# Binding a DUF7684 domain, one change at a time

The binder covers a surface of a bacterial DUF7684 domain-containing protein made of a strand, the helices beside it and their connecting loops. One helix is rich in acidic side chains, while the other presents several hydrophobic ones.

Target sequence: MQLLVPSVLTHYGAPYLGVRPIQMSYAQKVIIHSKSGANNTLEALVEQFISDGVRFVAVAGKDCALIEDIIDEIVVGDGSDNTRFILTSSHPGESLEEVIQFVRIVTQGTGEPQLVEL

Starting minibinder, 64 residues: MKEQIVYMTLPPATGSASRRVEAAAAFMEEAAEKLEALGLEATVSLEVDDDGRPVFRLVRRPRQ

A model of the two together, with the target as the first chain:
């Protein structure tokens, strides 16, 4: 396709090929709420954030500073791809409600924040 | 409400380091302005951690 303009009903990239996976793109602002700490799913999660155009990730809960560091390392990769760009924050000691209220005022990205639990 | 601290730790300096620092600074300044418009005291500072990484801190607290 020379681009089917995705006059998208959602944040999907493009509807093509007769079969479209039923996937929800992540919102532009994401809150990771860590109950169990970092785990081996984090790399795949962050690659999906990049692919979906996530602009901002706030991290709260267990090991939030470490998780923010890991996310930043994944986003940068080897440093050769300047299109990989997500701003991150960590929120030690904040309740989930306090983090939600903070992310709502953030203009890096639009829309309501999406919660992802670890 | 008690004092709350938000951190932005930047990755080590690589090809896009200055762009990330500038974006983080602008983000934190805007967030502080919006928090003050909501009646909170908000102070932004920049530190360097033990690994040499820039860390922006935003401290928010009730006025008075």
């Amino acid at each position: 396709m020379q681009l089917l303009v995705p006059s998208v009903l959602t944040h999907y990239g493009a509807p093509y090929l007769g079969v479209r996976p039923i996937q929800m793109s992540y919102a532009q602002k994401v809150i990771i709420h860590s109950k169990s700490g970092a785990n081996n799913t984090l790399e795949a999660l962050v690659e999906q954030f990049i692919s979906d155009g996530v602009r901002f990730v706030a991290v709260a809960g267990k090991d939030c500073a470490l998780i923010e560091d890991i996310i930043d390392e994944i986003v940068v990769g080897d440093g050769s791809d300047n299109t990989r760009f997500i701003l991150t924050s960590s929120h030690p000691g904040e309740s989930l409600e306090e983090v939600i209220q903070f992310v709502r005022i953030v203009t890096q990205g639009t829309g309501e924040p999406q919660l992802v639990e670890l | 409400m008690k004092e709350q601290i938000v951190y932005m730790t930047l990755p080590p300096a690589t090809g896009s380091a200055s762009r990330r620092v500038e974006a983080a600074a602008a983000f934190m300044e805007e967030a502080a302005e919006k928090l003050e418009a909501l009646g909170l005291e908000a102070t932004v500072s920049l530190e360097v951690d033990d690994d040499g990484r820039p860390v922006f801190r935003l401290v928010r607290r009730p006025r008075q």

The binder's first strand pairs with the target's strand at S90, and its helix lies across target residues from F85 to Q108. All structures and binding changes here come from computation, not from the lab. Each step makes one change to the running best, initially the starting design.

## The paired strand and the binder's helix

Problem: Is M8I, in the binder's first strand, tolerated without loss of affinity?

Solution: No, predicted affinity falls sharply. Isoleucine keeps methionine's contact with target T88 and adds S89, while binder F27 loses target F102 and Q108. A side chain that branches near the backbone may fit poorly here, despite the added contact.

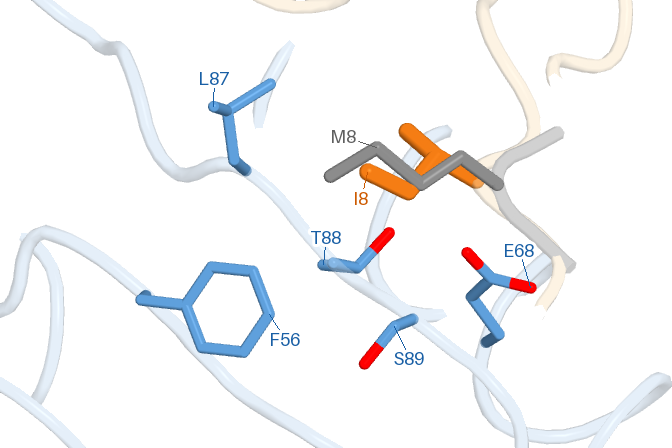
Binder change M8I, with the old side chain gray, the new one orange, and target F56, E68, L87, T88 and S89 blue. These views use one predicted model apiece and draw its polar contacts as dashes; only those that persist from model to model count as bonds in the text.

Problem: After Y7E, on the same strand, how well does this binder bind?

Solution: Probably less well than before. The backbone hydrogen bond to target S90 survives, but glutamate does not replace the ring's contact with target P92, which may explain the cost.

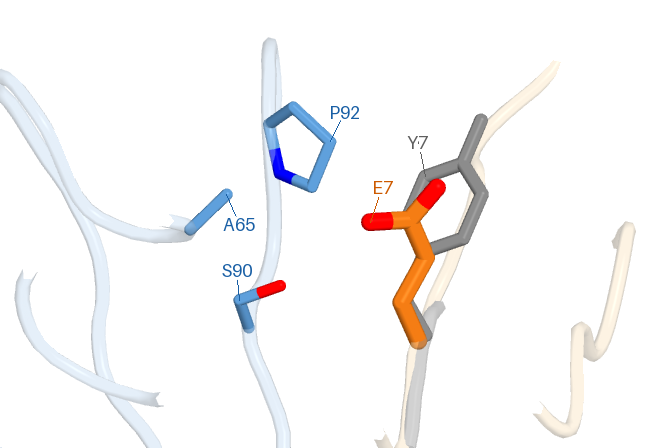
Y7E beside target A65, S90 and P92.

Problem: How does K34L, in the binder's helix, change affinity for the target?

Solution: It probably lowers it. Lysine lies against target I105 and T107, whereas leucine reaches only I105. Greater hydrophobicity apparently does not make up for shorter reach.

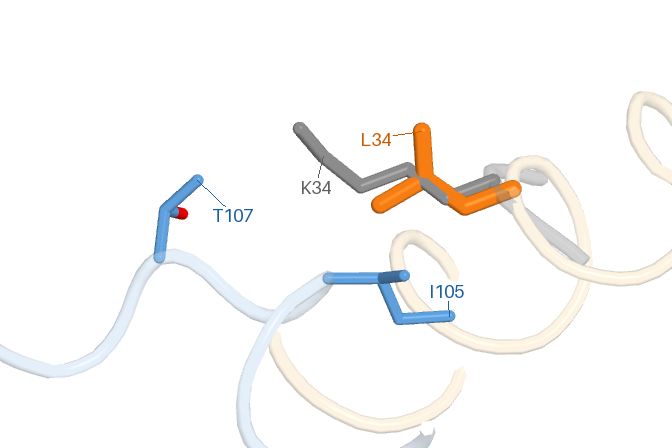
K34L with target I105 and T107.

Problem: True or false: with K34I, the binder no longer binds as well as the running best.

Solution: True, it is predicted to bind far less well. The binder shifts, and isoleucine meets target F102 instead of I105 and T107. Binder Q4 also loses target E98, and binder M8 loses target T88. Both replacements suggest that lysine's long, flexible chain suits this site, and the starting design remains the running best.

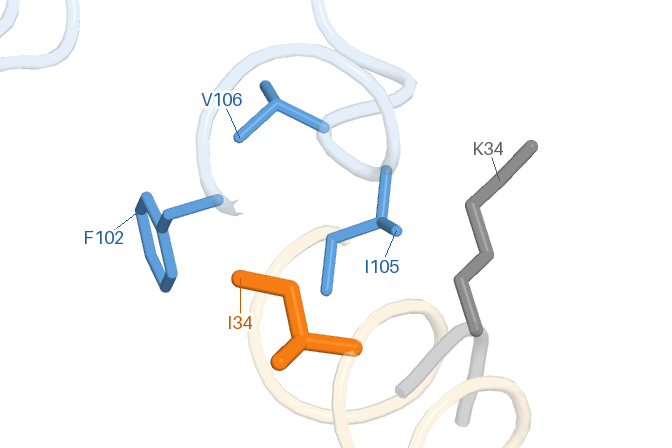
K34I near target F102, I105 and V106, with the old binder laid onto the new pose.

## The third strand and the polar rim

Problem: Assume R60Y is introduced in the binder's third strand. Is binding predicted to drop?

Solution: No, it is predicted to rise, and R60Y is carried forward. Arginine forms a salt bridge with target E94, hydrogen-bonds to the backbone of E98 and touches F102. Tyrosine keeps only F102, so an aromatic ring may be the better partner for that phenylalanine. Binder A31 and K34 also gain contacts with target V106, but they do so with M8I too, so those alone cannot explain the gain.

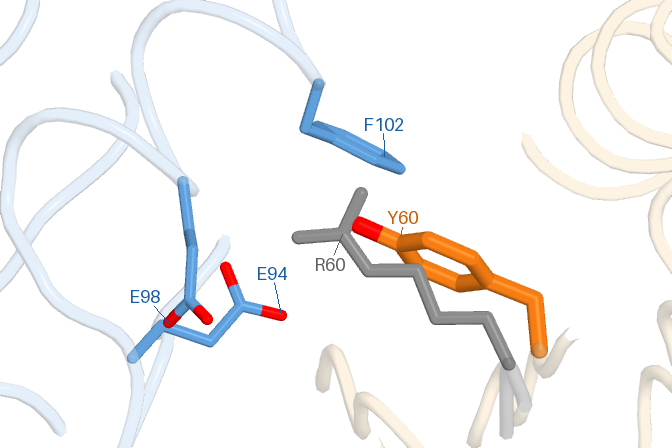
R60Y with target E94, E98 and F102.

Problem: Is R19E, early in the binder's helix, positive, negative or null for affinity?

Solution: Null, most likely. In the running best, arginine only grazes target N82, and glutamate makes no lasting contact. Even a charge reversal seems to matter little here, and R19 stays.

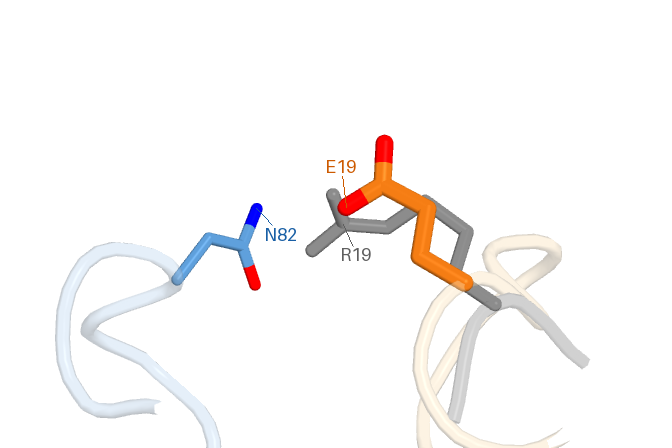
R19E near target N82.

Problem: With Y60 now in the binder, is Y7E tolerated without loss of affinity?

Solution: Yes, predicted affinity is about unchanged, though the change is not kept. As before, the backbone bond to target S90 holds and the P92 contact disappears. This time the backbone of binder I5 gains a hydrogen bond to target E94, which may compensate. The same change can fare differently in a different background.

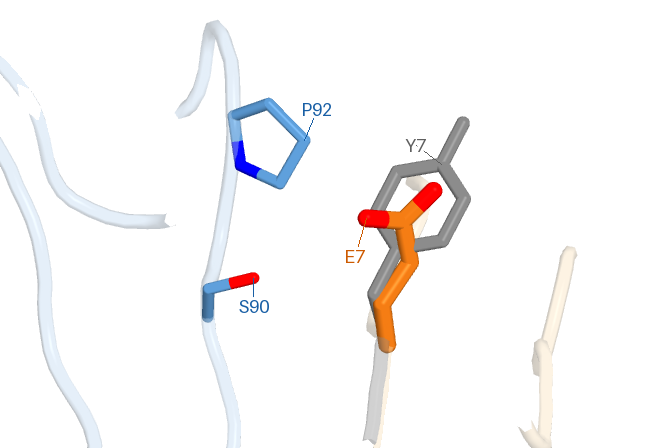
Y7E with target S90 and P92.

Problem: After R53Y, in the third strand, how well does the binder bind?

Solution: Probably about as well as before. Arginine's salt bridge to target D69 is lost, and tyrosine finds no stable partner. The bridge may contribute little, as is common when water competes for charges. R53 stays.

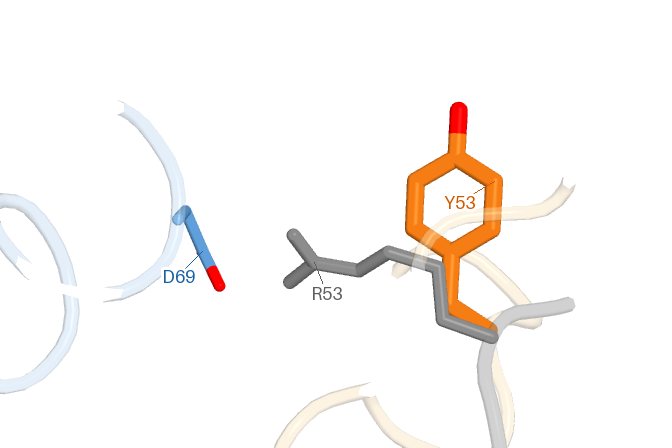
R53Y near target D69.

Problem: How does R19L, in the binder's helix, change affinity?

Solution: It probably leaves it unchanged, and it is not adopted. Leucine gives up the faint contact with target N82 and makes no steady one of its own. Positive, negative and nonpolar side chains all fare alike here.

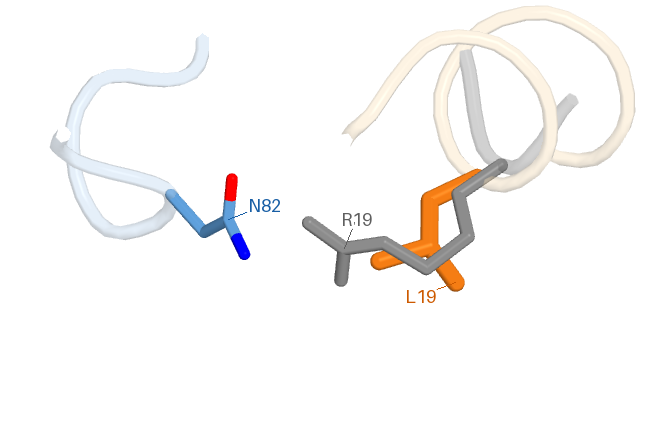
R19L near target N82.

## The hydrophobic centre

Problem: True or false: with M8L in its first strand, the binder no longer binds as well as the running best.

Solution: True, weaker binding is predicted. In the running best, methionine now nestles among target F56, L87, T88 and S89. Leucine touches only T88, and binder A23 loses target L87. Since isoleucine also does worse, the site seems to prefer a flexible, unbranched chain. M8 stays.

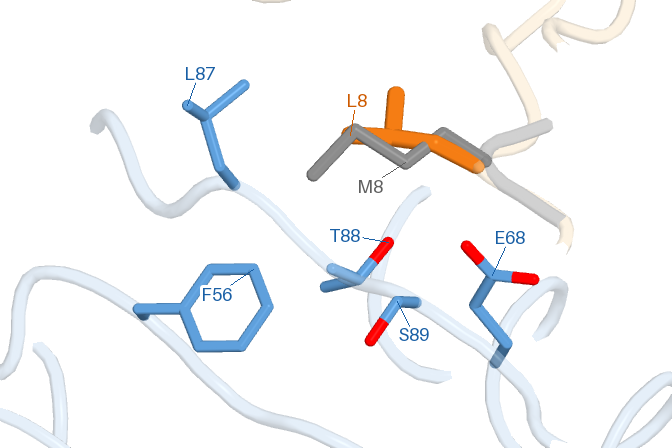
M8L among target F56, E68, L87, T88 and S89.

Problem: Assume L58Y is introduced in the third strand. Is binding predicted to drop?

Solution: Yes, it is predicted to drop steeply, so L58 stays. Leucine rests against target F102, but with tyrosine the binder cannot be placed reliably, leaving no trustworthy new contacts to read. Perhaps the larger, more polar side chain crowds the site.

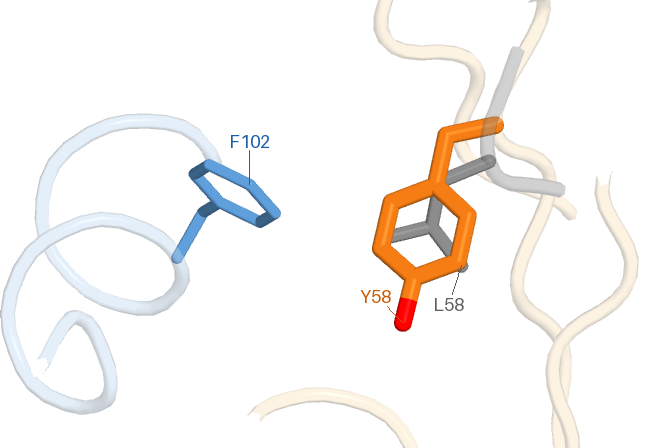
L58Y with target F102.

## The first strand and its flanking loops

Problem: How would you rate M1Q, at the binder's N-terminus, for affinity: positive, negative or null?

Solution: Null, most likely, and it is not kept. Neither residue holds a contact with the target. Nearby gains and losses may cancel: binder K2, for example, gains a salt bridge to target E98 as binder Q4 loses its hydrogen bond there.

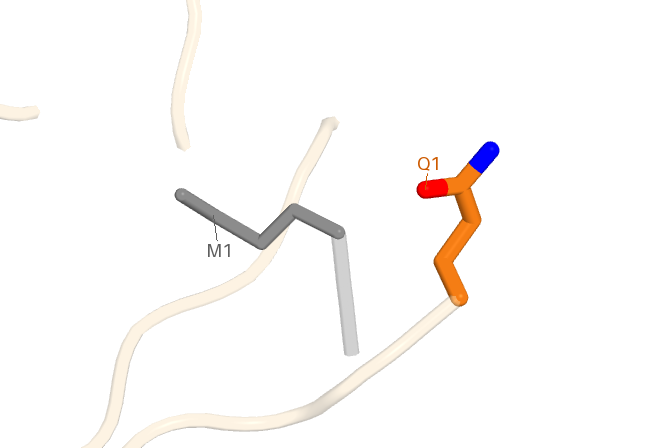
M1Q with the old binder laid onto the new pose and no target residue close enough to draw.

Problem: Is S16N, in the loop before the binder's helix, tolerated without loss of affinity?

Solution: Yes, computed affinity stays about level. Serine brushes target N82, and asparagine brushes D81, N82 and R84. Such glancing contacts appear to add little, and S16 stays.

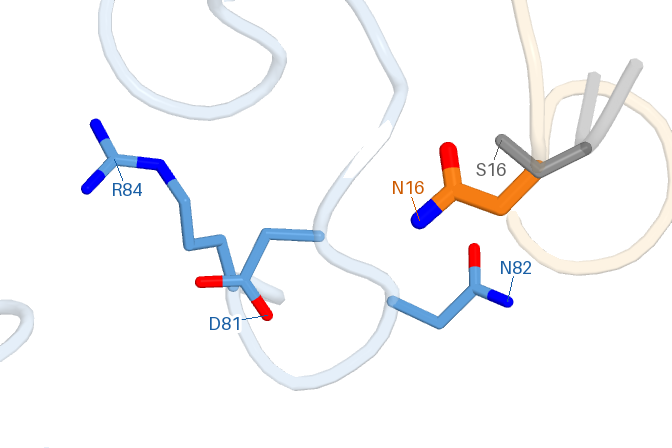
S16N beside target D81, N82 and R84.

Problem: After Q4N, in the first strand, how well does the binder bind?

Solution: Probably about as well as before. Glutamine touches target E94 and hydrogen-bonds to E98. Asparagine does both and adds a hydrogen bond to E94, while binder K2 pairs with target E98. These extra polar contacts bring no evident benefit, so Q4 stays.

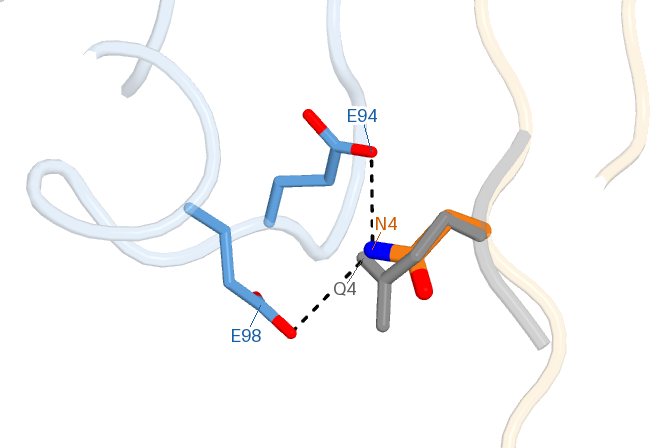
Q4N with target E94 and E98.

Problem: How does P11Q, in the loop after the first strand, change affinity?

Solution: It probably raises it, and P11Q joins the running best. Proline sits against target D72 and V76. Glutamine keeps both, reaches target E73 and forms a backbone hydrogen bond to D72. Proline lacks a backbone NH, so supplying one beside this acidic helix plausibly helps, though the added side-chain contact may contribute too.

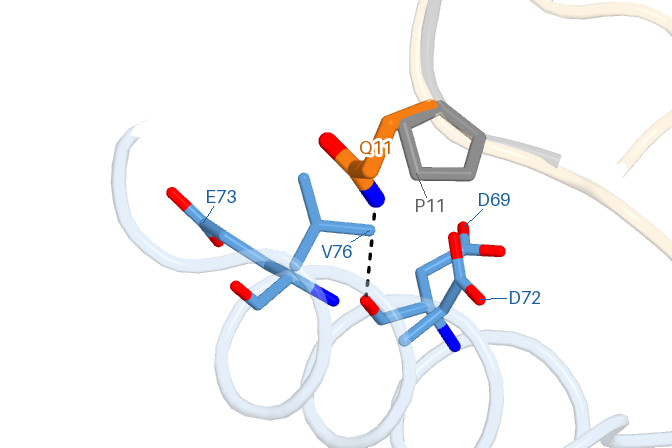
P11Q with target D69, D72, E73 and V76.

Problem: True or false: with I5T in its first strand, the binder no longer binds as well as the running best.

Solution: False, it is expected to bind about as well. Isoleucine only skims target S90, H91, P92 and E94, whereas threonine makes a backbone hydrogen bond to E94. The bond brings no clear advantage, and I5 stays.

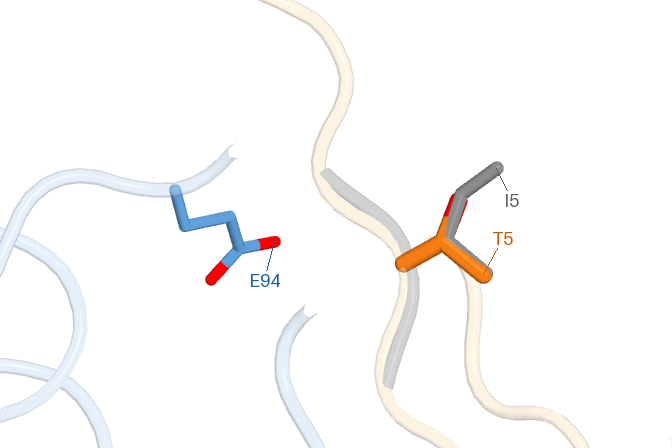
I5T beside target E94.

## The whole interface

The best design overall carries R60Y and P11Q. It is predicted to bind better than the start, with a confidently modelled interface.

Final sequence: MKEQIVYMTLQPATGSASRRVEAAAAFMEEAAEKLEALGLEATVSLEVDDDGRPVFRLVYRPRQ

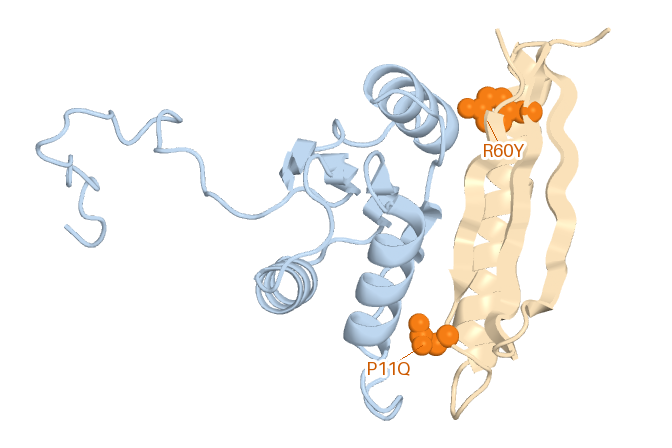
The final complex, with the target pale blue, the binder pale orange and the changed side chains, Q11 and Y60, as orange spheres.

What does this target want from a binder? The predictions favor a strand paired with target S90, with methionine at binder position 8 reaching target F56 and L87. Around target F102, they favor leucine at binder position 58 and tyrosine at 60. Along target I105 and V106, they favor a long lysine at binder position 34. Beside target D72, they favor glutamine, with its backbone NH, over proline at binder position 11. Binder R20 and F27 also sit in the modelled interface, but no step tests them.

The predictions argue against leucine or isoleucine at binder positions 8 and 34, and against tyrosine at 58. Glutamate at 7 is harmful or neutral depending on the background. The changes tried at 1, 4, 5, 16, 19 and 53 make little predicted difference, which suggests that a close fit at the hydrophobic centre matters more than extra polar contacts at the rim.